The binder covered a surface made mostly of β-strands on the large ribosomal subunit protein uL24 from Bacteroidota. Exposed hydrophobic side chains formed the middle of this surface, with glutamates, accessible backbone groups and a polar loop around them. The binder was a helical minibinder of 71 residues.

Target sequence: MQQKLHIKVGDTVKVISGEANGQEGTILSIDRKKMRATVEGVKLMKKHQKPSASNPEGGIIEMEAGIHISNLMVVHKGEASRIGRKPNKDGKLVRYSKKSGEEIK

Starting binder sequence: SRREREARDRRFFERVERRAERAFARGASREEYREIIIDLIRLMLESYDGKVQVQASRLYQRVLAAKRAAQ

A model of the two together, with the target as the first chain:
């Protein structure tokens, strides 16, 4: 059974530990097997690709390294906070900011 | 085969590139650019063709800049 994550693609998140601590960005993708997310503009890395038969010029690949989701906190209305889940008026579980109490869509 | 996978990757990149160029020309929303970005990340991480990976990375930087400028 797939567990519900505290984050979703499209969320603004803040990195709360490690090398990129304090940086913020939008989640572009989530790898549920590795529990890592790609966060726009955060933890940019360069990979030098050596020349080969299929690519005789080689090149540089630059992209964001994945960040383990335990190191990400959702930013809601400018505030990083932990999230909870509670029933809304219709009985469906929704995310809410534990700091403000407001629903996070 | 490897040749078939590489040809598939090149065709996919060409479709994504066309989407990006149309978005650049007329302007696009942050959401539309994000959809293009997701495809480019997939190409950079998963393509069997190293040239496609490099091309996707270069286009990715252009699309990111356009997304940041968009409303």
């Amino acid at each position: 059974m797939q567990q519900k994550l505290h984050i979703k693609v499209g969320d603004t998140v803040k990195v709360i530990s490690g090398e990129a601590n304090g940086q913020e960005g939008t989640i572009l993708s989530i790898d549920r097997k590795k529990m890592r997310a790609t966060v726009e503009g955060v933890k940019l890395m360069k990979k030098h690709q050596k020349p080969s038969a299929s690519n005789p010029e080689g090149g540089i690949i630059e992209m964001e390294a994945g960040i383990h989701i335990s190191n990400l906190m959702v930013v809601h209305k400018g505030e990083a906070s932990r999230i909870g889940r509670k029933p809304n008026k219709d009985g469906k579980l929704v995310r809410y900011s534990k700091k403000s109490g407001e629903e996070i869509k | 085969s490897r040749r078939e996978r590489e040809a598939r990757d090149r065709r996919f990149f060409e479709r994504v590139e066309r989407r990006a160029e149309r978005a650049f020309a007329r302007g696009a929303s942050r959401e539309e650019y994000r959809e293009i970005i997701i495809d480019l990340i997939r190409l950079m991480l998963e393509s069997y063709d190293g040239k496609v990976q490099v091309q996707a990375s270069r286009l990715y930087q252009r699309v990111l800049a356009a997304k940041r400028a968009a409303q």

In the starting design, the binder's second helix laid Ile37 and Ile41 against target Leu28, Met44 against target Ile61 and Met63, and Leu45 against target Met63. The third helix supplied the polar contacts. Its Gln53 and Tyr60 formed hydrogen bonds with target Gln49 and Glu64 respectively, its Ser57 and Gln61 bonded to the backbone of target Glu62, and its Lys67 made a salt bridge with target Glu40.

Each step below put a mutation into the working design, meaning the best variant up to that point, and was judged against it. All structures and binding effects were computed rather than measured, so however reasonable they seem, they remain predictions.

## Step 1: I38Q

I38Q, in the binder's second helix, was predicted to strengthen binding greatly. Isoleucine had only grazed target Leu28, whereas glutamine formed a hydrogen bond with that residue's backbone. An amide can satisfy exposed backbone groups as a hydrocarbon cannot, so this site may have suited a polar residue.

The surrounding contacts shifted too. Binder Arg34 met target Gly10, binder Ile41 moved from target Leu28 to Thr38, and binder Leu64 settled on target Leu28, while binder Tyr60 stopped packing against target Glu64. The mutation entered the working design.

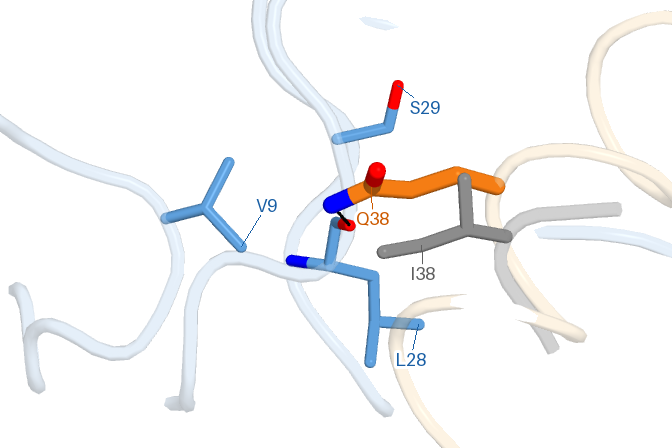
I38Q beside target Val9, Leu28 and Ser29, with the old side chain in gray, the new one in orange and target residues in blue. The close-ups each come from a single predicted structure, whose polar contacts are dashed; the discussion ignores those that don't recur across predictions.

## Step 2: M44W

M44W, further along the second helix, was predicted to weaken binding severely. Methionine had rested on target Ile61 and Met63. The tryptophan variant could not be placed reliably on the target, so there were no new contacts to interpret. A rigid double ring was probably too bulky for a space that a slender, flexible chain had filled. The binder kept Met44.

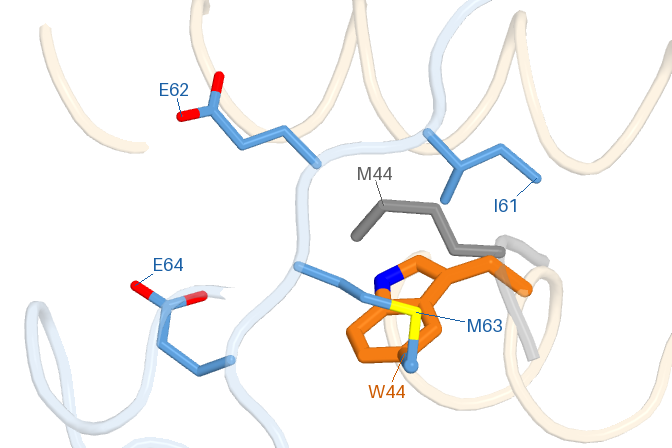
M44W with the target stretch from Ile61 to Glu64.

## Step 3: R34L

Binding was predicted to strengthen with R34L, in the second helix. Arginine had lain against target Gly10, while leucine only brushed target Gly10, Thr26, Ile27 and Leu28. Elsewhere, binder Arg30 gained a hydrogen bond to the backbone of target Gly10, binder Ile41 regained target Leu28, and the backbone of binder Gly50 bonded to target Asn55. Binder Gln38 lost its hydrogen bond.

Since leucine touched so little, its benefit may have been indirect, with a compact, helix-friendly side chain letting its neighbours settle. R34L joined I38Q in the working design.

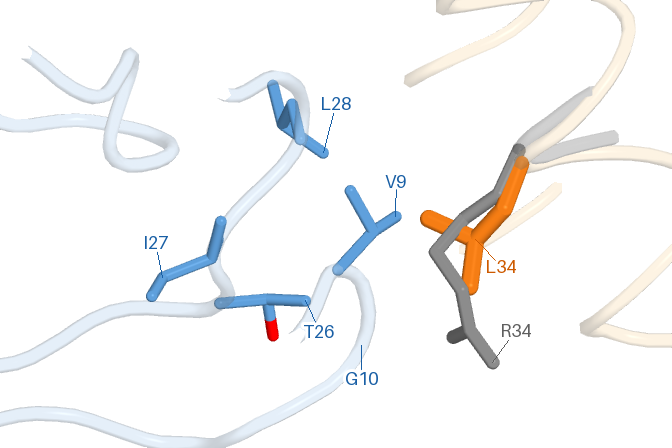
R34L near target Val9, Gly10, Thr26, Ile27 and Leu28.

## Step 4: I41P

The mutation I41P was predicted to weaken binding. From the second helix, isoleucine had spanned target Leu28, Ser29, Thr38 and Met63, of which proline reached only Ser29 and Met63. Binder Tyr60 also lost target Leu28, and binder Glu46 came near the like charge of target Asp31. Proline lacks the backbone NH that a helix uses for hydrogen bonding, so distortion may have compounded the poorer packing. Ile41 stayed in the binder.

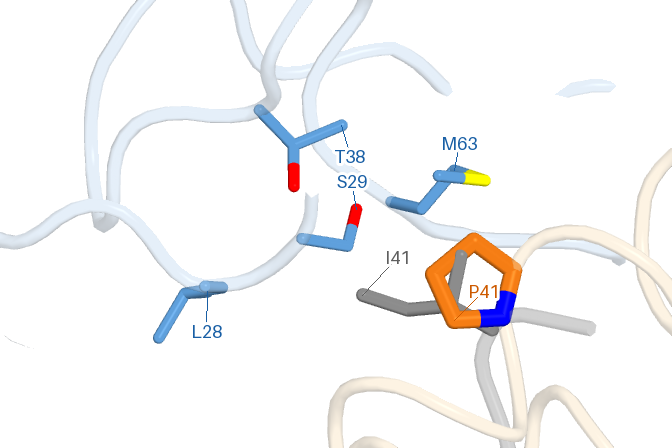
I41P with target Leu28, Ser29, Thr38 and Met63.

## Step 5: V54I

V54I, in the third helix, left predicted binding about the same. Isoleucine kept valine's contact with target Gly59 and extended to target Gln49, while the bond between binder Gly50 and target Asn55 disappeared. There seemed to be room for an extra carbon but little reward for it, and the working design retained valine.

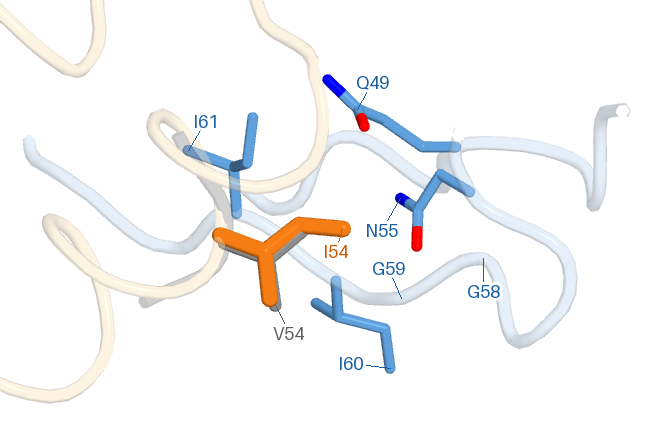
V54I near target Gln49, Asn55 and Gly58 to Ile61.

## Step 6: I41Y

With I41Y, binding was predicted to weaken. Tyrosine kept target Thr38 and Met63 and added a hydrogen bond to the backbone of target Glu64, but gave up target Leu28 and Ser29. Binder Tyr60 also came away from target Leu28 and Met63. The new bond apparently could not repay the disturbed hydrophobic packing, and the mutation was dropped.

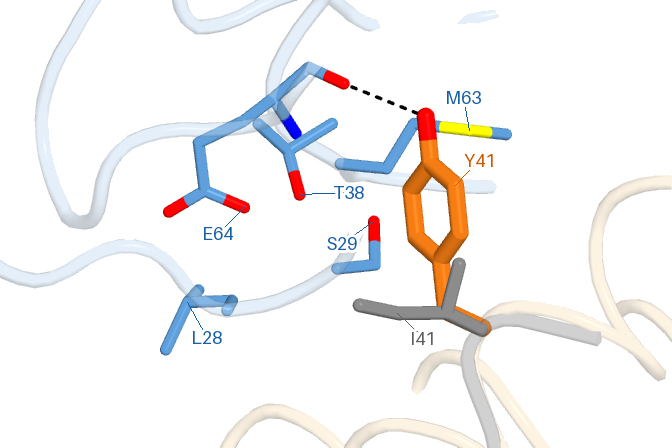
I41Y among target Leu28, Ser29, Thr38, Met63 and Glu64.

## Step 7: K51L

K51L, near the start of the third helix, had little effect on predicted binding. Leucine leaned on Asn55 in the target's loop, as lysine had, although binder Gly50 lost its bond to that residue. The positive charge therefore seemed dispensable here. The working design was unchanged.

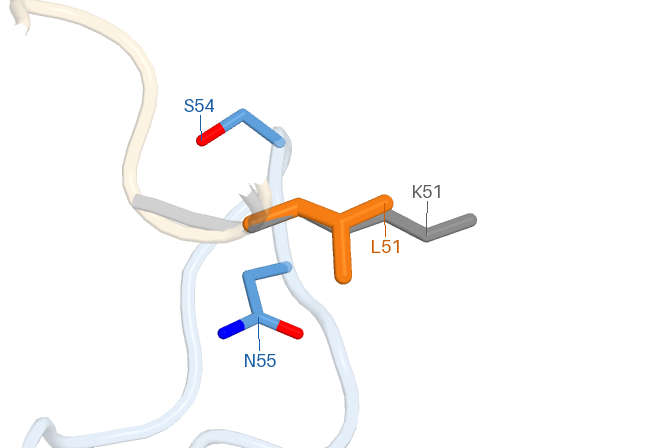
K51L next to target Ser54 and Asn55.

## Step 8: R30W

Predicted binding held steady with R30W, early in the second helix. Tryptophan lay against target Gly10 without arginine's hydrogen bond to its backbone, and binder Leu34 drew closer to target Leu28. Either the bond was worth little or the added packing offset it. The mutation was not kept.

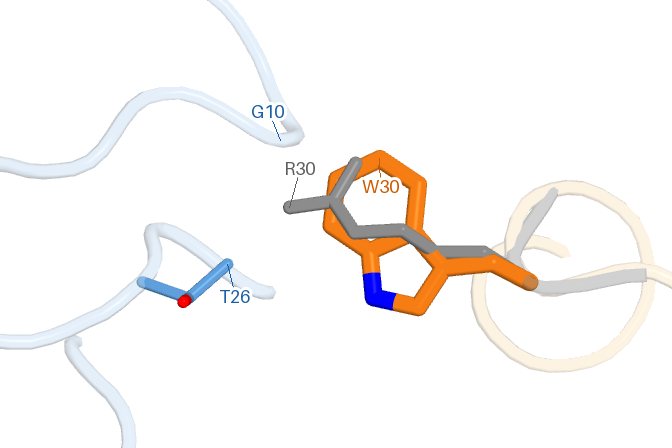
R30W beside target Gly10 and Thr26.

## Step 9: G50A

G50A was predicted neither to strengthen nor to weaken binding appreciably. At the start of the third helix, glycine's backbone hydrogen bond to target Asn55 gave way to alanine's packing against the same residue. The exchange appeared roughly even, and glycine remained.

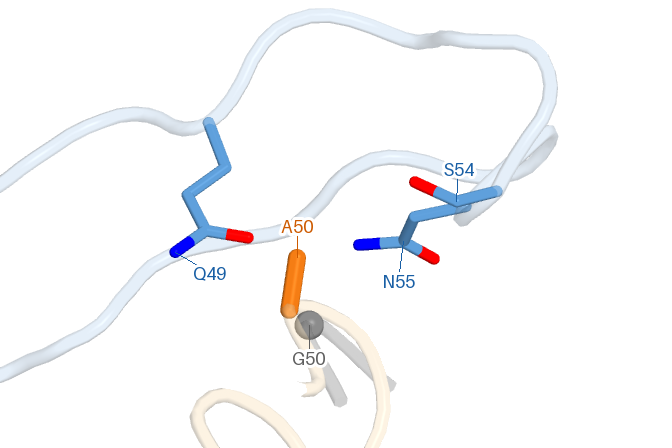
G50A with target Gln49, Ser54 and Asn55.

## Step 10: R68N

R68N, near the end of the third helix, made no real difference to predicted binding. A salt bridge with target Glu40 became a hydrogen bond to it. Exposed ion pairs often contribute little because water competes for both partners, and binder Lys67 still offered that glutamate a positive charge. Arginine was retained.

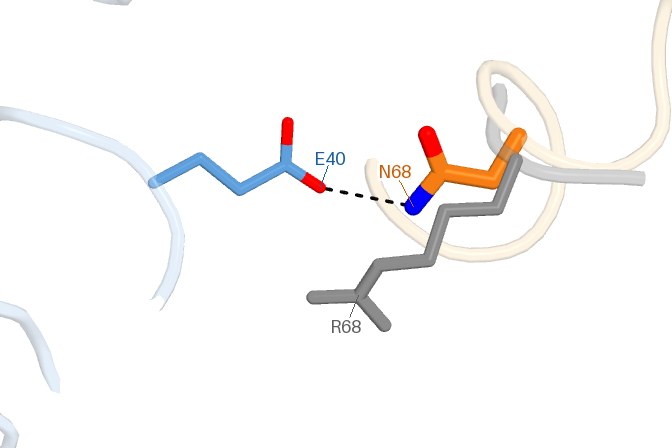
R68N and target Glu40.

## Step 11: K51R

Binding was predicted to stay much the same with K51R. Arginine preserved lysine's contact with target Asn55 and added a hydrogen bond to the backbone of target Ser54. On an exposed loop, such a bond may simply replace one to water. The mutation was not carried forward.

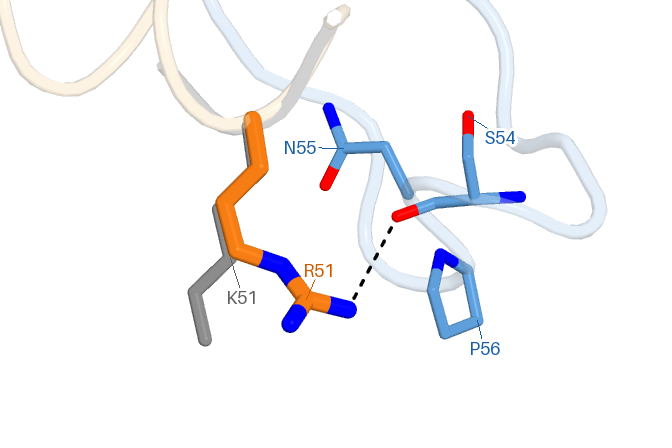
K51R by target Ser54, Asn55 and Pro56.

## Step 12: L64F

L64F, in the third helix, was predicted to weaken binding sharply. Phenylalanine touched target Leu28 and Glu40, just as leucine had. However, binder Ile41 and Tyr60 both lost target Leu28, and binder Arg68 lost its salt bridge with target Glu40. The larger ring may have wedged the surfaces apart, keeping its own contacts at the expense of its neighbours'. Leucine stayed.

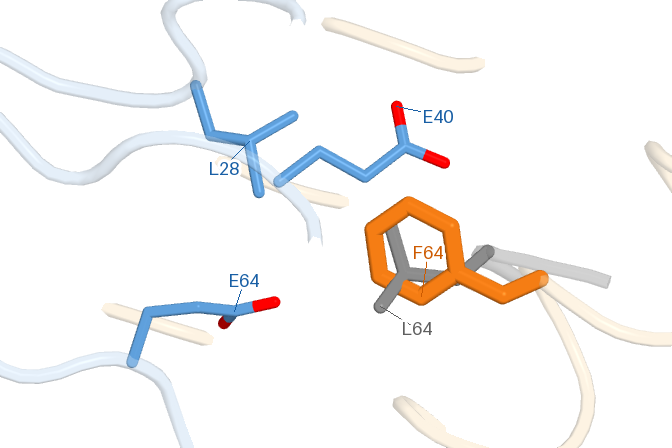
L64F with target Leu28, Glu40 and Glu64.

## Step 13: K51Q

K51Q left predicted binding essentially unchanged. Glutamine rested against target Asn55 in place of lysine, with no other contacts altered, which again suggested that this contact did not depend on charge. The working design kept lysine.

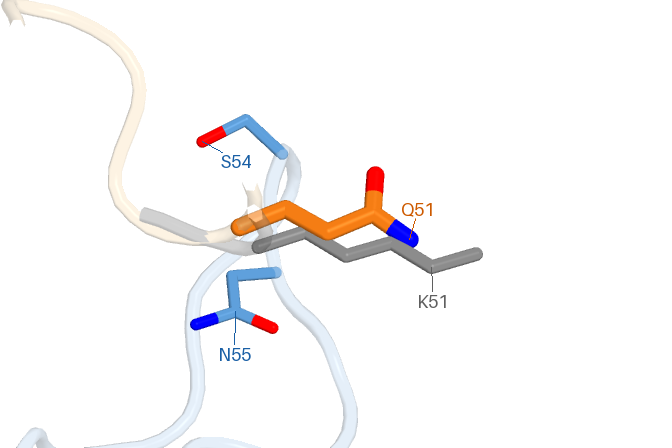
K51Q alongside target Ser54 and Asn55.

## Step 14: Q53I

Little change in binding was predicted for Q53I, in the third helix. Isoleucine replaced the hydrogen bond to target Gln49 with packing and still touched target Ile61. Binder Val54 shifted from target Gly59 to Gln49, binder Met44 lost target Ile61, and binder Ser57 lost its bond to the backbone of target Glu62. The new packing may have balanced these losses, but the mutation was not adopted.

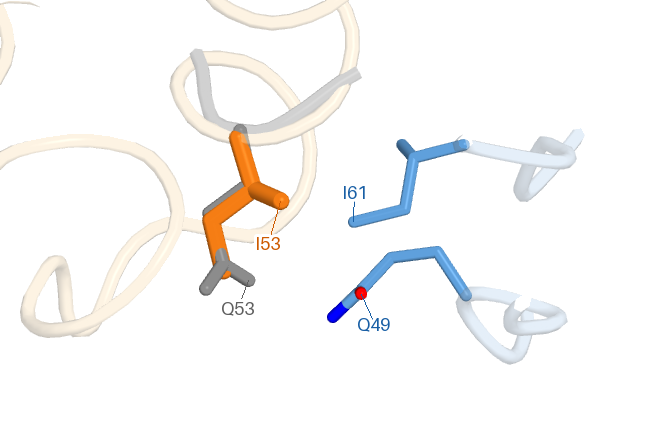
Q53I near target Gln49 and Ile61.

## Step 15: K67Y

K67Y, late in the third helix, was about neutral for predicted binding. The salt bridge with target Glu40 vanished, and tyrosine only skimmed target Thr26 and Leu28. Target Leu28 gained binder Leu34 but lost binder Ile41, while binder Leu64 left target Glu40 and binder Arg30 lost its bond to target Gly10. Binder Arg68 still paired with the glutamate, which may have cushioned the change. Lysine was kept.

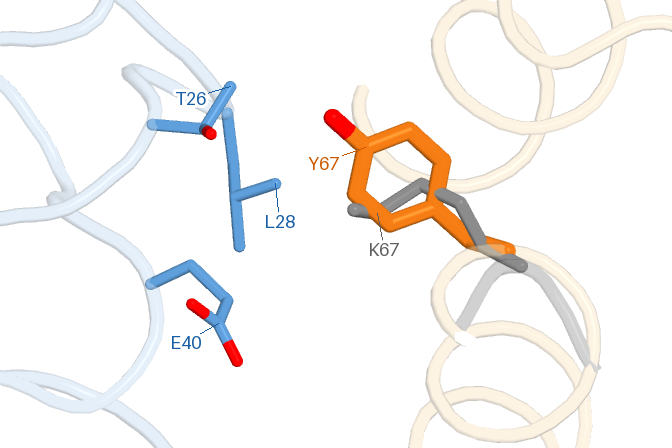
K67Y with target Thr26, Leu28 and Glu40.

## Step 16: Q38I

Q38I, which restored the starting residue, was predicted to weaken binding greatly. Both side chains lay against target Val9, and the only contact lost was the bond from binder Arg30 to target Gly10, which had gone without penalty in steps 8 and 15.

The contacts thus did not explain the result. Binder Gln38 still mattered although its hydrogen bond had disappeared in step 3, a caution against crediting that bond alone for step 1. Glutamine remained in the working design.

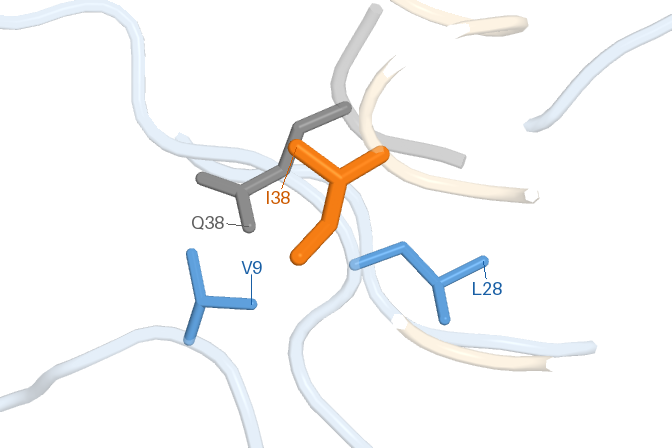
Q38I beside target Val9 and Leu28.

## Step 17: Y60K

Predicted binding was about the same after Y60K, in the third helix. Tyrosine had covered target Leu28 and Met63 and hydrogen-bonded to target Glu64. Lysine formed a salt bridge with that glutamate instead, and binder Gln61 gained a hydrogen bond to target Glu62. Binder Ile41, Met44 and Leu45 lost target Thr38, Ile61 and Met63 respectively. Polar gains along this acidic stretch plausibly offset the lost packing. Tyrosine stayed.

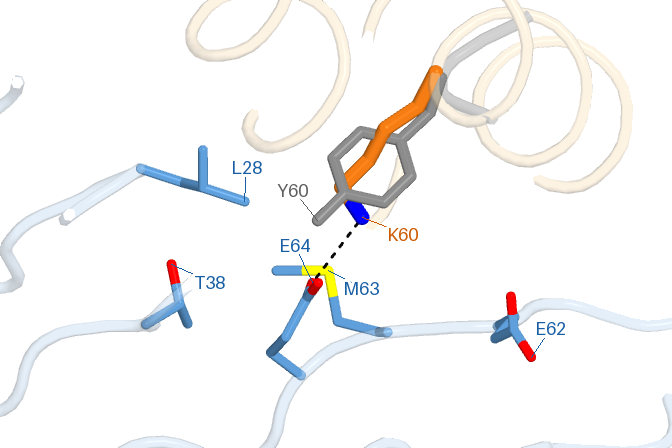
Y60K among target Leu28, Thr38, Glu62, Met63 and Glu64.

## Step 18: K51T

K51T produced no clear shift in predicted binding. Where lysine had simply rested on target Asn55, threonine formed hydrogen bonds with it and with the backbone of target Ser54. As with arginine, extra bonding to this loop seemed to earn little, and the working design stood.

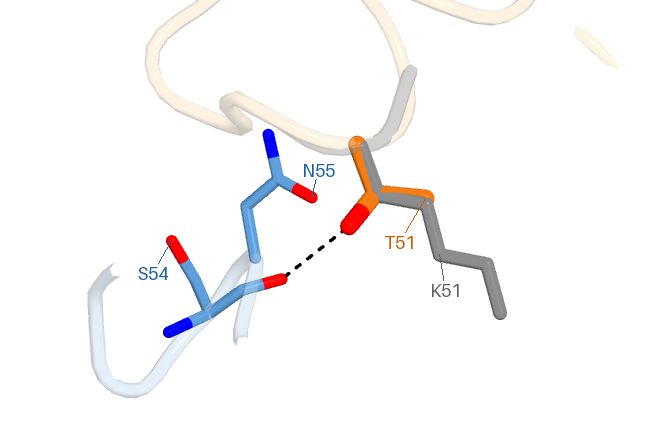
K51T with target Ser54 and Asn55.

## Step 19: L34S

L34S was predicted to weaken binding. Leucine's light contacts with target Gly10 and Thr26 to Leu28 gave way to serine's faint touch on target Val9. Binder Arg30 lost its bond to target Gly10, and binder Lys67 its salt bridge with target Glu40. Leucine had now outperformed both a long charged residue and a small polar one, suggesting that moderate nonpolar bulk helped seat the helix. It was retained.

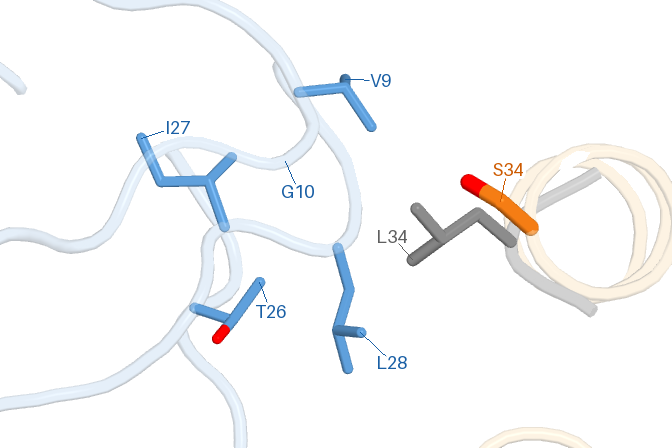
L34S near target Val9, Gly10, Thr26, Ile27 and Leu28.

## The final design and what the target favored

The best variant of the series carried R34L+I38Q and was predicted to bind far more strongly than the starting design.

Final binder sequence: SRREREARDRRFFERVERRAERAFARGASREEYLEIIQDLIRLMLESYDGKVQVQASRLYQRVLAAKRAAQ

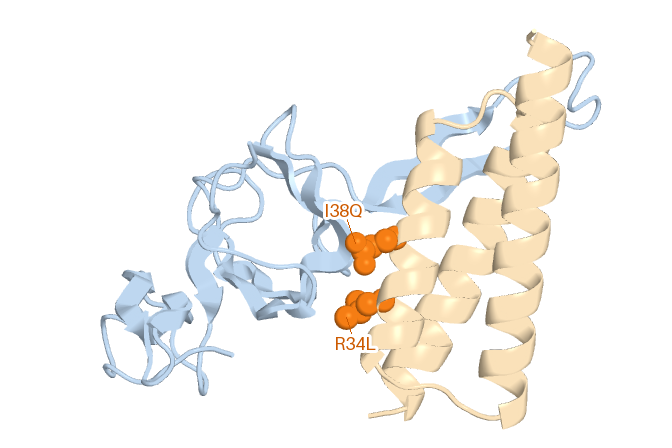
The whole final complex, with the target in pale blue, the binder in pale orange and the side chains changed by R34L+I38Q as orange spheres.

The predictions favored a core of medium-sized, nonaromatic hydrophobic side chains at binder Ile41, Met44 and Leu64, fitted over target Leu28, Ile61 and Met63. Binder Ile37 and Leu45 shared that patch but were never varied. Beside the core, near target Val9 and Gly10, the binder did best with polar glutamine at position 38 and nonpolar leucine at position 34.

The remaining positions tested were more forgiving. Binder positions 30, 50, 51, 53, 54, 60, 67 and 68 each accepted the individual mutations tried with little predicted effect, and extra hydrogen bonds to the target's Ser54 and Asn55 brought no gain. The choices to avoid in the binder, according to the predictions, were aromatic rings at positions 41, 44 and 64, proline at 41, isoleucine at 38, and arginine or serine at 34.